# Fitting an antibody to a helix and its neighbouring loops

How do you grip a surface where charged and greasy side chains sit side by side? Our site has a helix that mixes leucines with acidic, basic and amide groups, and nearby a loop bearing phenylalanine and proline. Covering hydrocarbon is generally favourable, but a charge stripped of its water needs a partner in return.

The target is a bacterial protein, or perhaps one domain of it, with weak similarity to a toxin: MEFNWSDDKNNLLLELRNVCFEDVVTSISNGKLLNIEKNPSKNFDNQYCLVVEISHYVYVVPFIKDKDLFFLKTIFPSRKQTKKYLGG

We start from this antibody Fv: VH: EVQLVESGGGLVQPGRSLRLSCTASGFKSNEGLMSWVRQAPGKGLEWVAEIRKPGGEIHTEYAESVKGRFTISRDDSKSIVYLQMNSLRTEDTALYYCTRKWEGESPDDGNSSVLVSVWGKGTTVTVSS VL: DIQMTQSPSSVSASVGDRVTITCRASQSVDRYFNWYQQKPGKAPKLLIYAASVLASGVPSRFSGSGSGTDFTLTISSLQPEDFASYFCQQKYSYPRTFGGGTKVEME

Folding the sequences together gives this model.
């Protein structure tokens, strides 16, 4: 897998959510990719979500795939997914 | 028009407590990062505390100089962020600002994200015998 | 804690001058680095975030550069409204820390 993202978005995520796309990549490399799901919003047809554990919390990472490139769009913390995979 | 208004400052003796409030108006949501930053008279800026709520869980962080004495909290139903300041010391004397940062949408294409930031005017805390 | 060292502590300048302010972090902060402007009697205002991205409404005469430990704010042609104090801040780690400030004042 090869990853890319907007540097401006990455900086916003660190400032606002204390998490960045490098954290996502590191967690996947450490075997913390929990699932890949289709984005449930029907307005985003080619968008899927990585479900990853970062520092004992679960995050949802929407992305668009072009061949082997995963373009990461954003990072959401998810209470629902944290309860599902980590027991709350 | 978005606005932050701080209140609750005043003159107090060392060892006493104050509760500062930061009231938000004109915002569409309570999302983002809320922080308290203080400035002692004639001095620079000092980050005091911040609060965010990723995934519905409150996360807070504090400067070492206030840890254990100050508590930041939020009441989203009232759009207020609080700073409870206990065991006040003379070195806590400052103008206390609240500030909010959040992700806005670029007016140019709607797909770009921008950082939006706003500050209140501050509320003065004076700790003196 | 990451210490942020600004220099100079003050600068006397005239309208039209090029003004350069530097900030050094005690360890790498990547590009998670902001510049703020504070005019006398006013709250701070965000000028630059992510080391080099101008905040909305900030004139193009302001620019930021650097990454890692060494950062620069440049005002290409000083205007009367630019006489103010300027603060750097790292947003890489907790606690968030500001530099000591640089006062830009009329010569």
């Amino acid at each position: 897998m090869e990853f890319n993202w907007s540097d401006d978005k990455n900086n916003l995520l660190l400032e606002l959510r204390n998490v960045c796309f490098e954290d996502v990549v590191t967690s996947i490399s450490n075997g913390k990719l929990l699932n890949i799901e289709k984005n449930p919003s029907k307005n985003f047809d080619n968008q899927y979500c990585l479900v990853v554990e970062i520092s004992h919390y679960v995050y949802v990472v929407p992305f668009i795939k072009d061949k082997d490139l995963f373009f990461l769009k954003t990072i959401f913390p998810s209470r629902k997914q944290t309860k599902k995979y980590l027991g709350g | 028009e978005v606005q932050l208004v701080e209140s609750g400052g005043g003159l107090v003796q060392p060892g006493r407590s104050l509760r500062l409030s930061c009231t938000a108006s004109g915002f569409k949501s309570n999302e983002g990062l809320m922080s308290w930053v203080r400035q002692a008279p004639g001095k620079g800026l000092e980050w005091v505390a911040e609060i965010r709520k990723p995934g519905g869980e409150i996360h807070t962080e504090y400067a070492e100089s206030v840890k254990g004495r100050f508590t930041i909290s939020r009441d989203d139903s009232k759009s207020i962020v609080y700073l409870q300041m206990n065991s006040l010391r003379t070195e806590d004397t400052a103008l206390y600002y609240c500030t909010r940062k959040w992700e806005g949408e670029s007016p140019d294409d709607g797909n770009s994200s921008v950082l939006v930031s706003v500050w209140g005017k501050g509320t003065t805390v004076t700790v003196s015998s | 804690d990451i210490q942020m060292t600004q220099s100079p502590s003050s600068v006397s300048a005239s309208v039209g001058d090029r003004v350069t302010i530097t900030c050094r972090a005690s360890q790498s902060v990547d590009r998670y680095f902001n510049w703020y402007q504070q005019k006398p009697g006013k709250a701070p205002k965000l000028l630059i975030y992510a080391a080099s991205v101008l905040a909305s409404g900030v004139p193009s005469r302001f620019s930021g550069s650097g990454s890692g430990t060494d950062f620069t704010l440049t005002i290409s042609s000083l205007q009367p409204e630019d006489f103010a104090s300027y603060f750097c801040q790292q947003k890489y780690s907790y606690p968030r820390t500001f530099g000591g400030g640089t006062k830009v004042e009329m010569e």

H: marks the binder's heavy chain and L: its light chain, and residues without a prefix belong to the target. Numbering runs sequentially along each chain rather than by an antibody scheme. Every structure and effect here is computed, and none has been confirmed by experiment.

At the outset, H:K101 and L:K91 form salt bridges with E15, H:E103 pairs with K9, and H:L115 lies against L12, E15 and L16. Each trial modifies the best design so far, which we call the reference.

## Trial 1: H:R52→Q and H:G55→R

Once these CDR-H2 changes are introduced, the predicted interaction strengthens. H:R52 only grazes L16, R17 and N18, whereas glutamine hydrogen-bonds to the backbone of L16. At H:55, arginine reaches F76, where glycine merely brushes P77. Hydrogen bonds also appear from the H:I58 backbone to R79 and the L:K91 backbone to N18. Either change could be responsible, and we carry both forward.

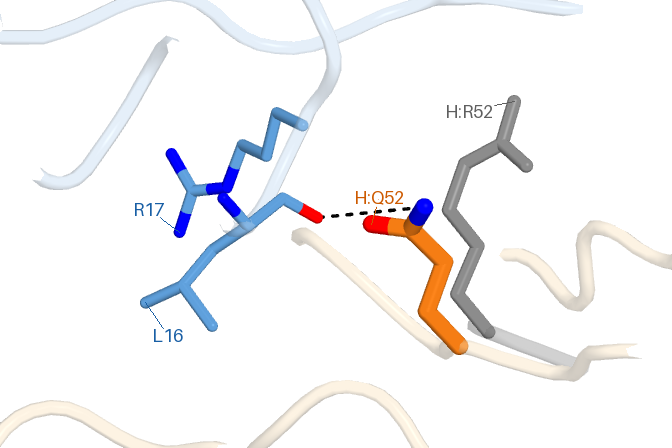
H:R52→Q near L16 and R17, with the old binder laid onto the new pose, the old side chain gray, the new one orange and target residues blue. In every panel, a dashed line is a polar contact in that particular model; a bond that most other predictions lack is treated as absent in the text.

## Trial 2: H:P54→V

After H:P54→V, modelled binding improves. Proline rests against F76 and P77, and valine keeps both while adding R17. Its branched hydrocarbon probably fits this spot more fully, though freeing the backbone from proline's ring may also help. Valine joins the reference.

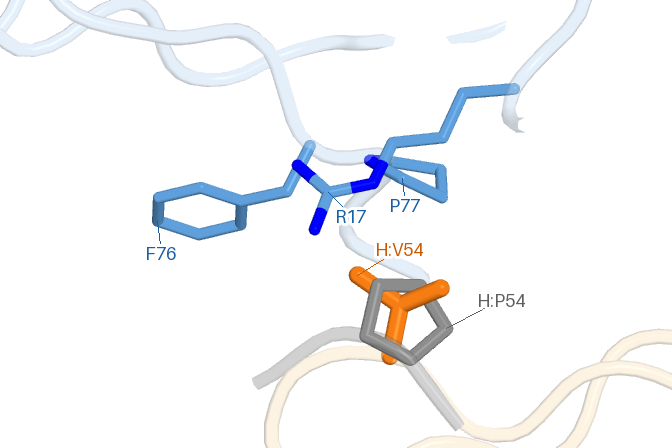
H:P54→V beside R17, F76 and P77.

## Trial 3: H:S112→R and L:N34→R

Set against the reference, this double-arginine variant is predicted to bind worse. H:112 goes from skimming D8 to a salt bridge with it, and L:34 trades its hydrogen bond to E15 for a salt bridge. So why the loss? Notice that H:K101 loses its own bridge to E15. The incoming arginine may displace a better partner, although we cannot separate the changes. We keep neither.

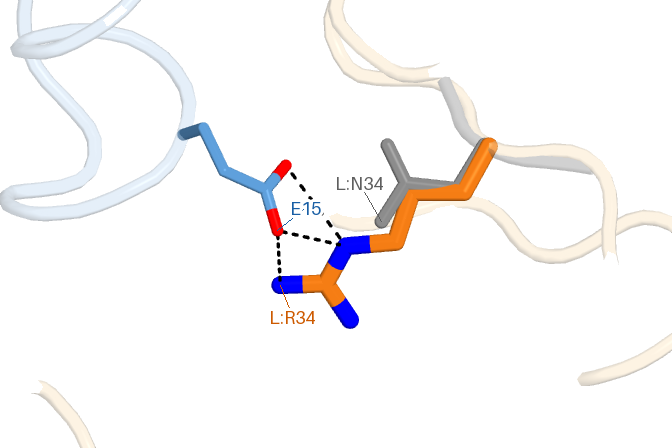
L:N34→R beside E15.

## Trial 4: H:Q52→M and H:R55→G

The binder bearing these changes performs like the reference in the prediction. Methionine gives up the hydrogen bond to the L16 backbone and leans on R17, while glycine abandons F76. Perhaps the new packing offsets the losses, or perhaps those contacts matter little with H:V54 present. The reference stands.

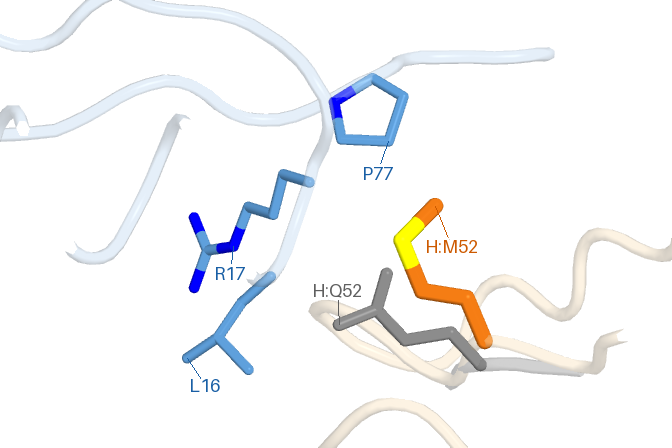
H:Q52→M with L16, R17 and P77.

## Trial 5: L:K91→N

We make the change L:K91→N in CDR-L3, and what follows is weaker predicted binding. Lysine lies along E15 and hydrogen-bonds to its backbone. Asparagine bonds to the backbones of L14 and E15 but loses that packing, and H:V54 slips off R17. A long, positive side chain seems to suit this acidic spot better, so lysine stays.

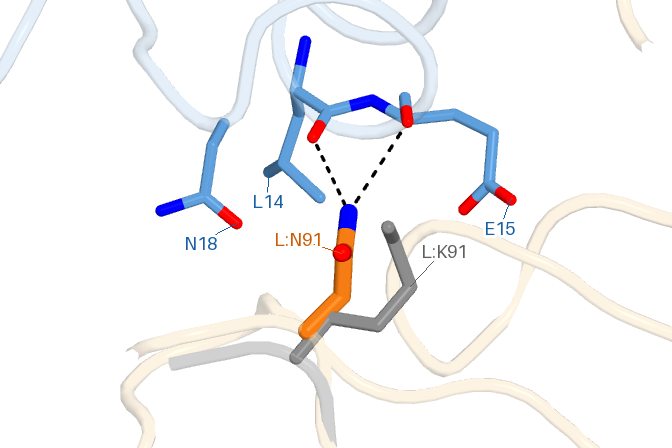
L:K91→N with L14, E15 and N18.

## Trial 6: H:H59→Q and L:R31→L

With this pair in place, the modelled interaction weakens sharply. H:H59 sits against Y57 and P77, which glutamine hardly reaches. L:R31 hydrogen-bonds to N11 and covers L14, whereas leucine retains only a glancing touch on L14. Either loss could explain the fall, and we discard both changes.

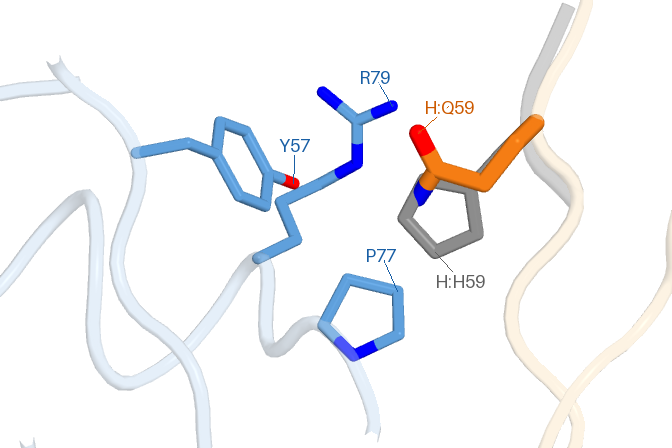
H:H59→Q with Y57, P77 and R79.

## Trial 7: L:R31→G

After L:R31→G alone, predicted binding is greatly reduced. The variant cannot be placed reliably on the target, so we reason from what is removed. Glycine has no side chain to offer N11 or L14, and it may loosen CDR-L1 as well. This time the effect belongs to a single position, and we retain arginine.

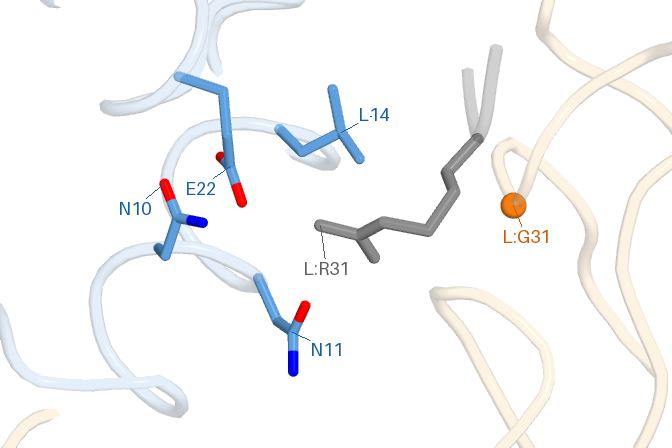
L:R31→G with N10, N11, L14 and E22.

## Trial 8: L:Y49→L and L:Y92→F

Compared with the reference, this variant is computed to bind far worse. The framework residue L:Y49 lies against N11 and E15, while L:Y92 scarcely meets N18. That makes L:49 the likelier cause, but we have no dependable structure of the variant to check. Both tyrosines remain.

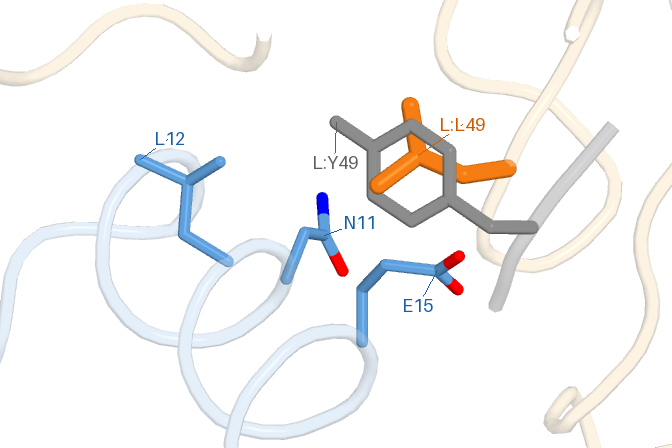
L:Y49→L with N11, L12 and E15.

## Trial 9: H:K101→S

The binder bearing H:K101→S falls far below the reference in predicted binding. This CDR-H3 lysine both presses against E15 and pairs with its charge. Serine is short and neutral, and no convincing complex emerges. We infer that this charge pair anchors the interface, and we keep the lysine.

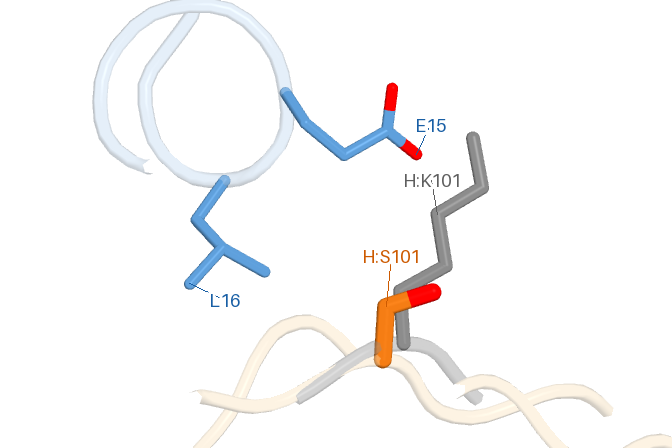
H:K101→S beside E15 and L16.

## Trial 10: H:R55→Y and H:L115→K

We make both changes, and computed binding is severely impaired. In the reference, H:R55 touches F76 and H:L115 nestles among L12, E15 and L16. The variant's placement is uncertain. Putting a charge between leucines is plausibly costly, even with E15 nearby, but the tyrosine may contribute too. Neither goes forward.

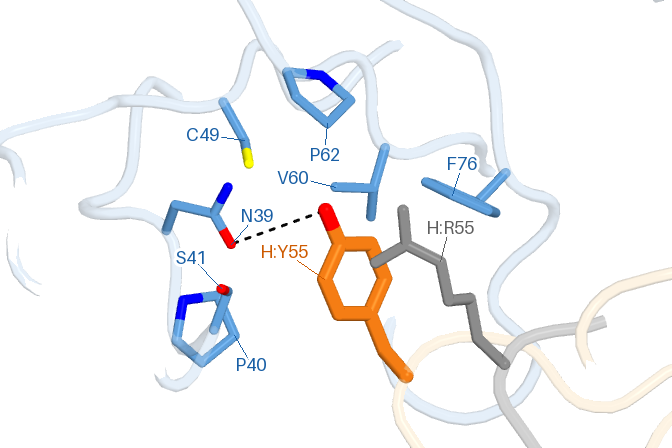
H:R55→Y with target residues including V60, P62 and F76.

## Trial 11: H:L115→F and L:Y49→I

Once these changes are introduced, the predicted interaction weakens drastically. Both original residues border E15, with H:L115 also meeting L12 and L16, and L:Y49 meeting N11. The replacements are hydrophobic, yet they yield no trustworthy arrangement. Shape may be the issue: phenylalanine could crowd the helix, and isoleucine lacks tyrosine's flat face. The reference holds.

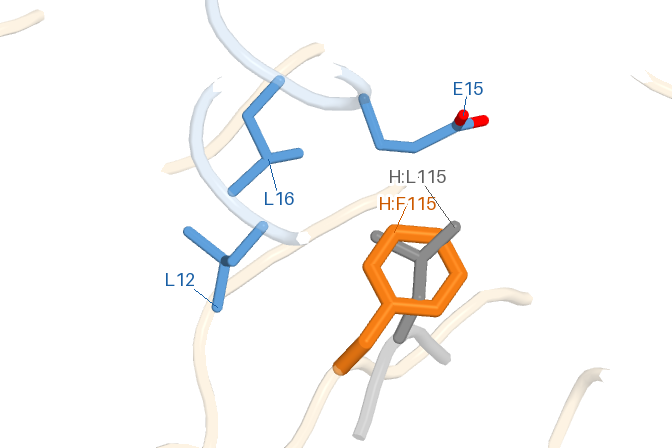
H:L115→F with L12, E15 and L16.

## Trial 12: H:W102→A and L:Y32→W

After this pair of changes, expected binding is much reduced. L:Y32 contacts L14, N18 and V19, and hydrogen-bonds to D23 and the C20 backbone. H:W102 only brushes L16. With no reliable new contacts to inspect, we can suppose that tryptophan fits poorly at L:32, or that alanine removes internal support from CDR-H3. We drop both.

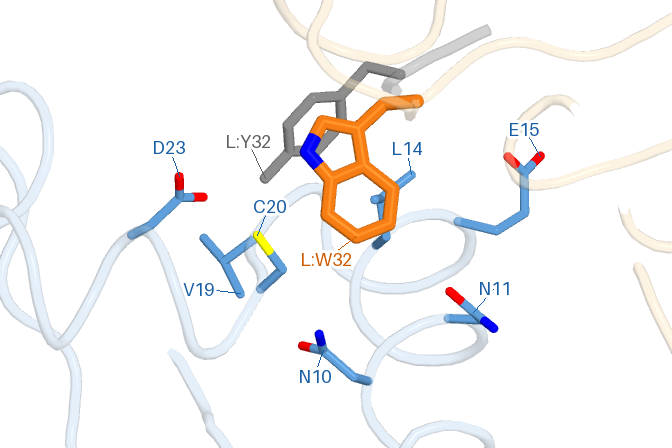
L:Y32→W near L14, V19, C20 and D23, with the variant laid onto the earlier design's pose.

## Trial 13: H:K28→V and L:Y32→N

Judged against the reference, this variant is predicted to bind better. H:28 makes no lasting target contact before or after. At L:32, asparagine keeps only the packing against L14, so the local contacts do not explain the gain. Elsewhere, L:K91 recovers its salt bridge with E15 and H:E103 settles against K9, which suggests a better seating of the helix. Both changes enter the reference, and neither can claim the credit alone.

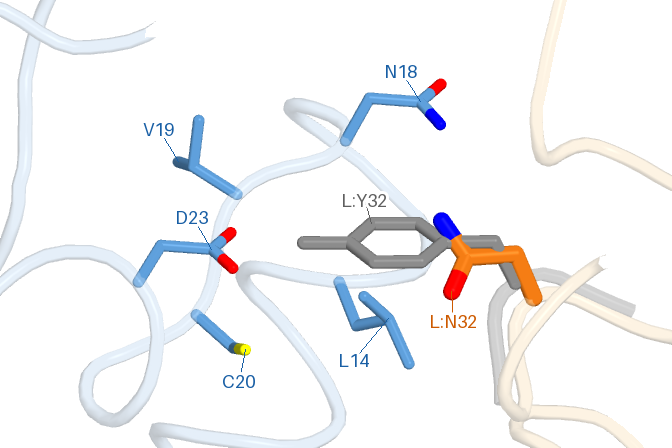
L:Y32→N with L14, N18, V19, C20 and D23.

## Trial 14: H:E103→M and H:S113→L

The binder carrying these CDR-H3 changes underperforms the reference in modelled binding. Methionine keeps glutamate's packing against K9 and L12 and adds L16, while leucine rests on L12, which serine only skims. But the salt bridge to K9 disappears, as does the one between L:K91 and E15. The extra hydrocarbon apparently fails to repay those losses, and we keep neither change.

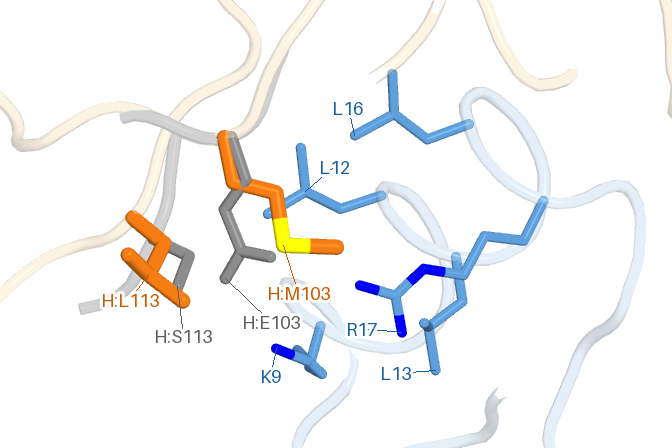
H:E103→M and H:S113→L with K9, L12, L13, L16 and R17.

## Trial 15: H:L33→F and L:Y49→R

We introduce this pair, and a large loss of predicted binding follows. H:L33 lies at the fringe of E15 and L16, L:Y49 covers N11 and E15, and the variant finds no clear docking position. Phenylalanine may be too bulky, or arginine may disturb the partners around E15. We leave the reference alone.

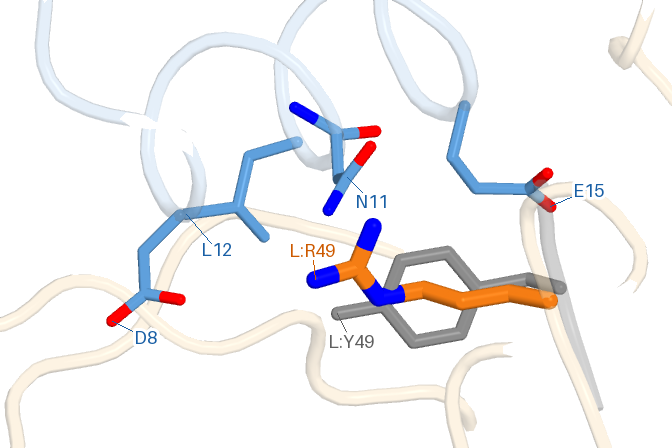
L:Y49→R near D8, N11, L12 and E15, with the variant laid onto the earlier design's pose.

## Trial 16: L:N32→R

Once L:N32→R is introduced, the computed interaction stays about as strong. Arginine preserves the L14 contact, hydrogen-bonds to N18 and forms a salt bridge with D23. Meanwhile, L:K91 and L:R96 lose their hydrogen bonds to N18. It looks like an even exchange of partners, and asparagine stays.

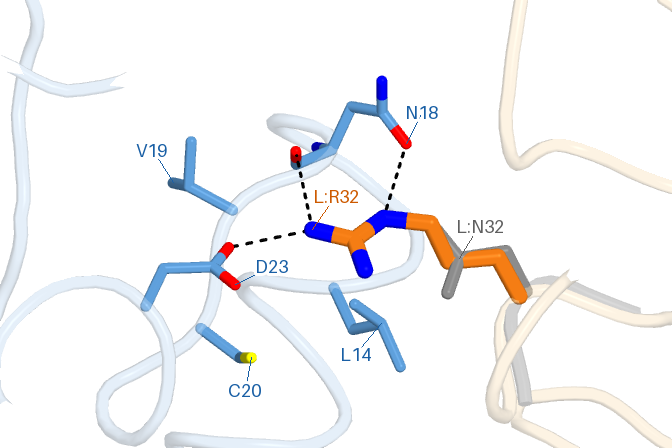
L:N32→R with L14, N18, V19, C20 and D23.

## What this target asks of a binder

The best design comes from trial 13 and carries H:K28→V, H:R52→Q, H:P54→V, H:G55→R and L:Y32→N. It is predicted to bind far better than the start, with a confidently modelled interface.

Here is its sequence: VH: EVQLVESGGGLVQPGRSLRLSCTASGFVSNEGLMSWVRQAPGKGLEWVAEIQKVRGEIHTEYAESVKGRFTISRDDSKSIVYLQMNSLRTEDTALYYCTRKWEGESPDDGNSSVLVSVWGKGTTVTVSS VL: DIQMTQSPSSVSASVGDRVTITCRASQSVDRNFNWYQQKPGKAPKLLIYAASVLASGVPSRFSGSGSGTDFTLTISSLQPEDFASYFCQQKYSYPRTFGGGTKVEME

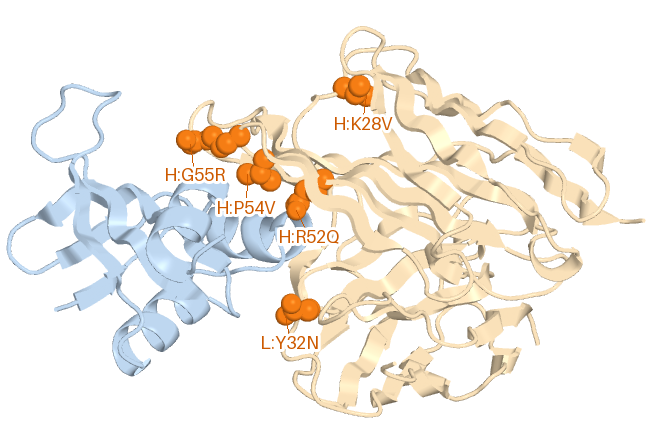
The whole final complex, with the target pale blue, the binder pale orange and side chains that differ from the start as orange spheres.

So what do the predictions favour? First, they favour surrounding E15 with lysines at H:101 and L:91, accompanied by a neutral amide at L:34. Along the helix, they favour arginine at L:31, which offers N11 a hydrogen bond and L14 a packing surface. Leucine at H:115, tyrosine at L:49 and glutamate at H:103, opposite K9, also look worth keeping, though that evidence comes from paired changes.

At the F76 and P77 loop, they favour a small branched hydrophobe, valine, at H:54, and possibly histidine at H:59. There is more latitude at H:52 and H:55, and at L:32, where asparagine and arginine fare alike.

The predictions argue against shortening the basic side chains that hold the helix. More tentatively, they argue against crowding E15 with further positive charge or trading salt bridges for hydrocarbon. Whenever a change adds a contact, check what its neighbours give up.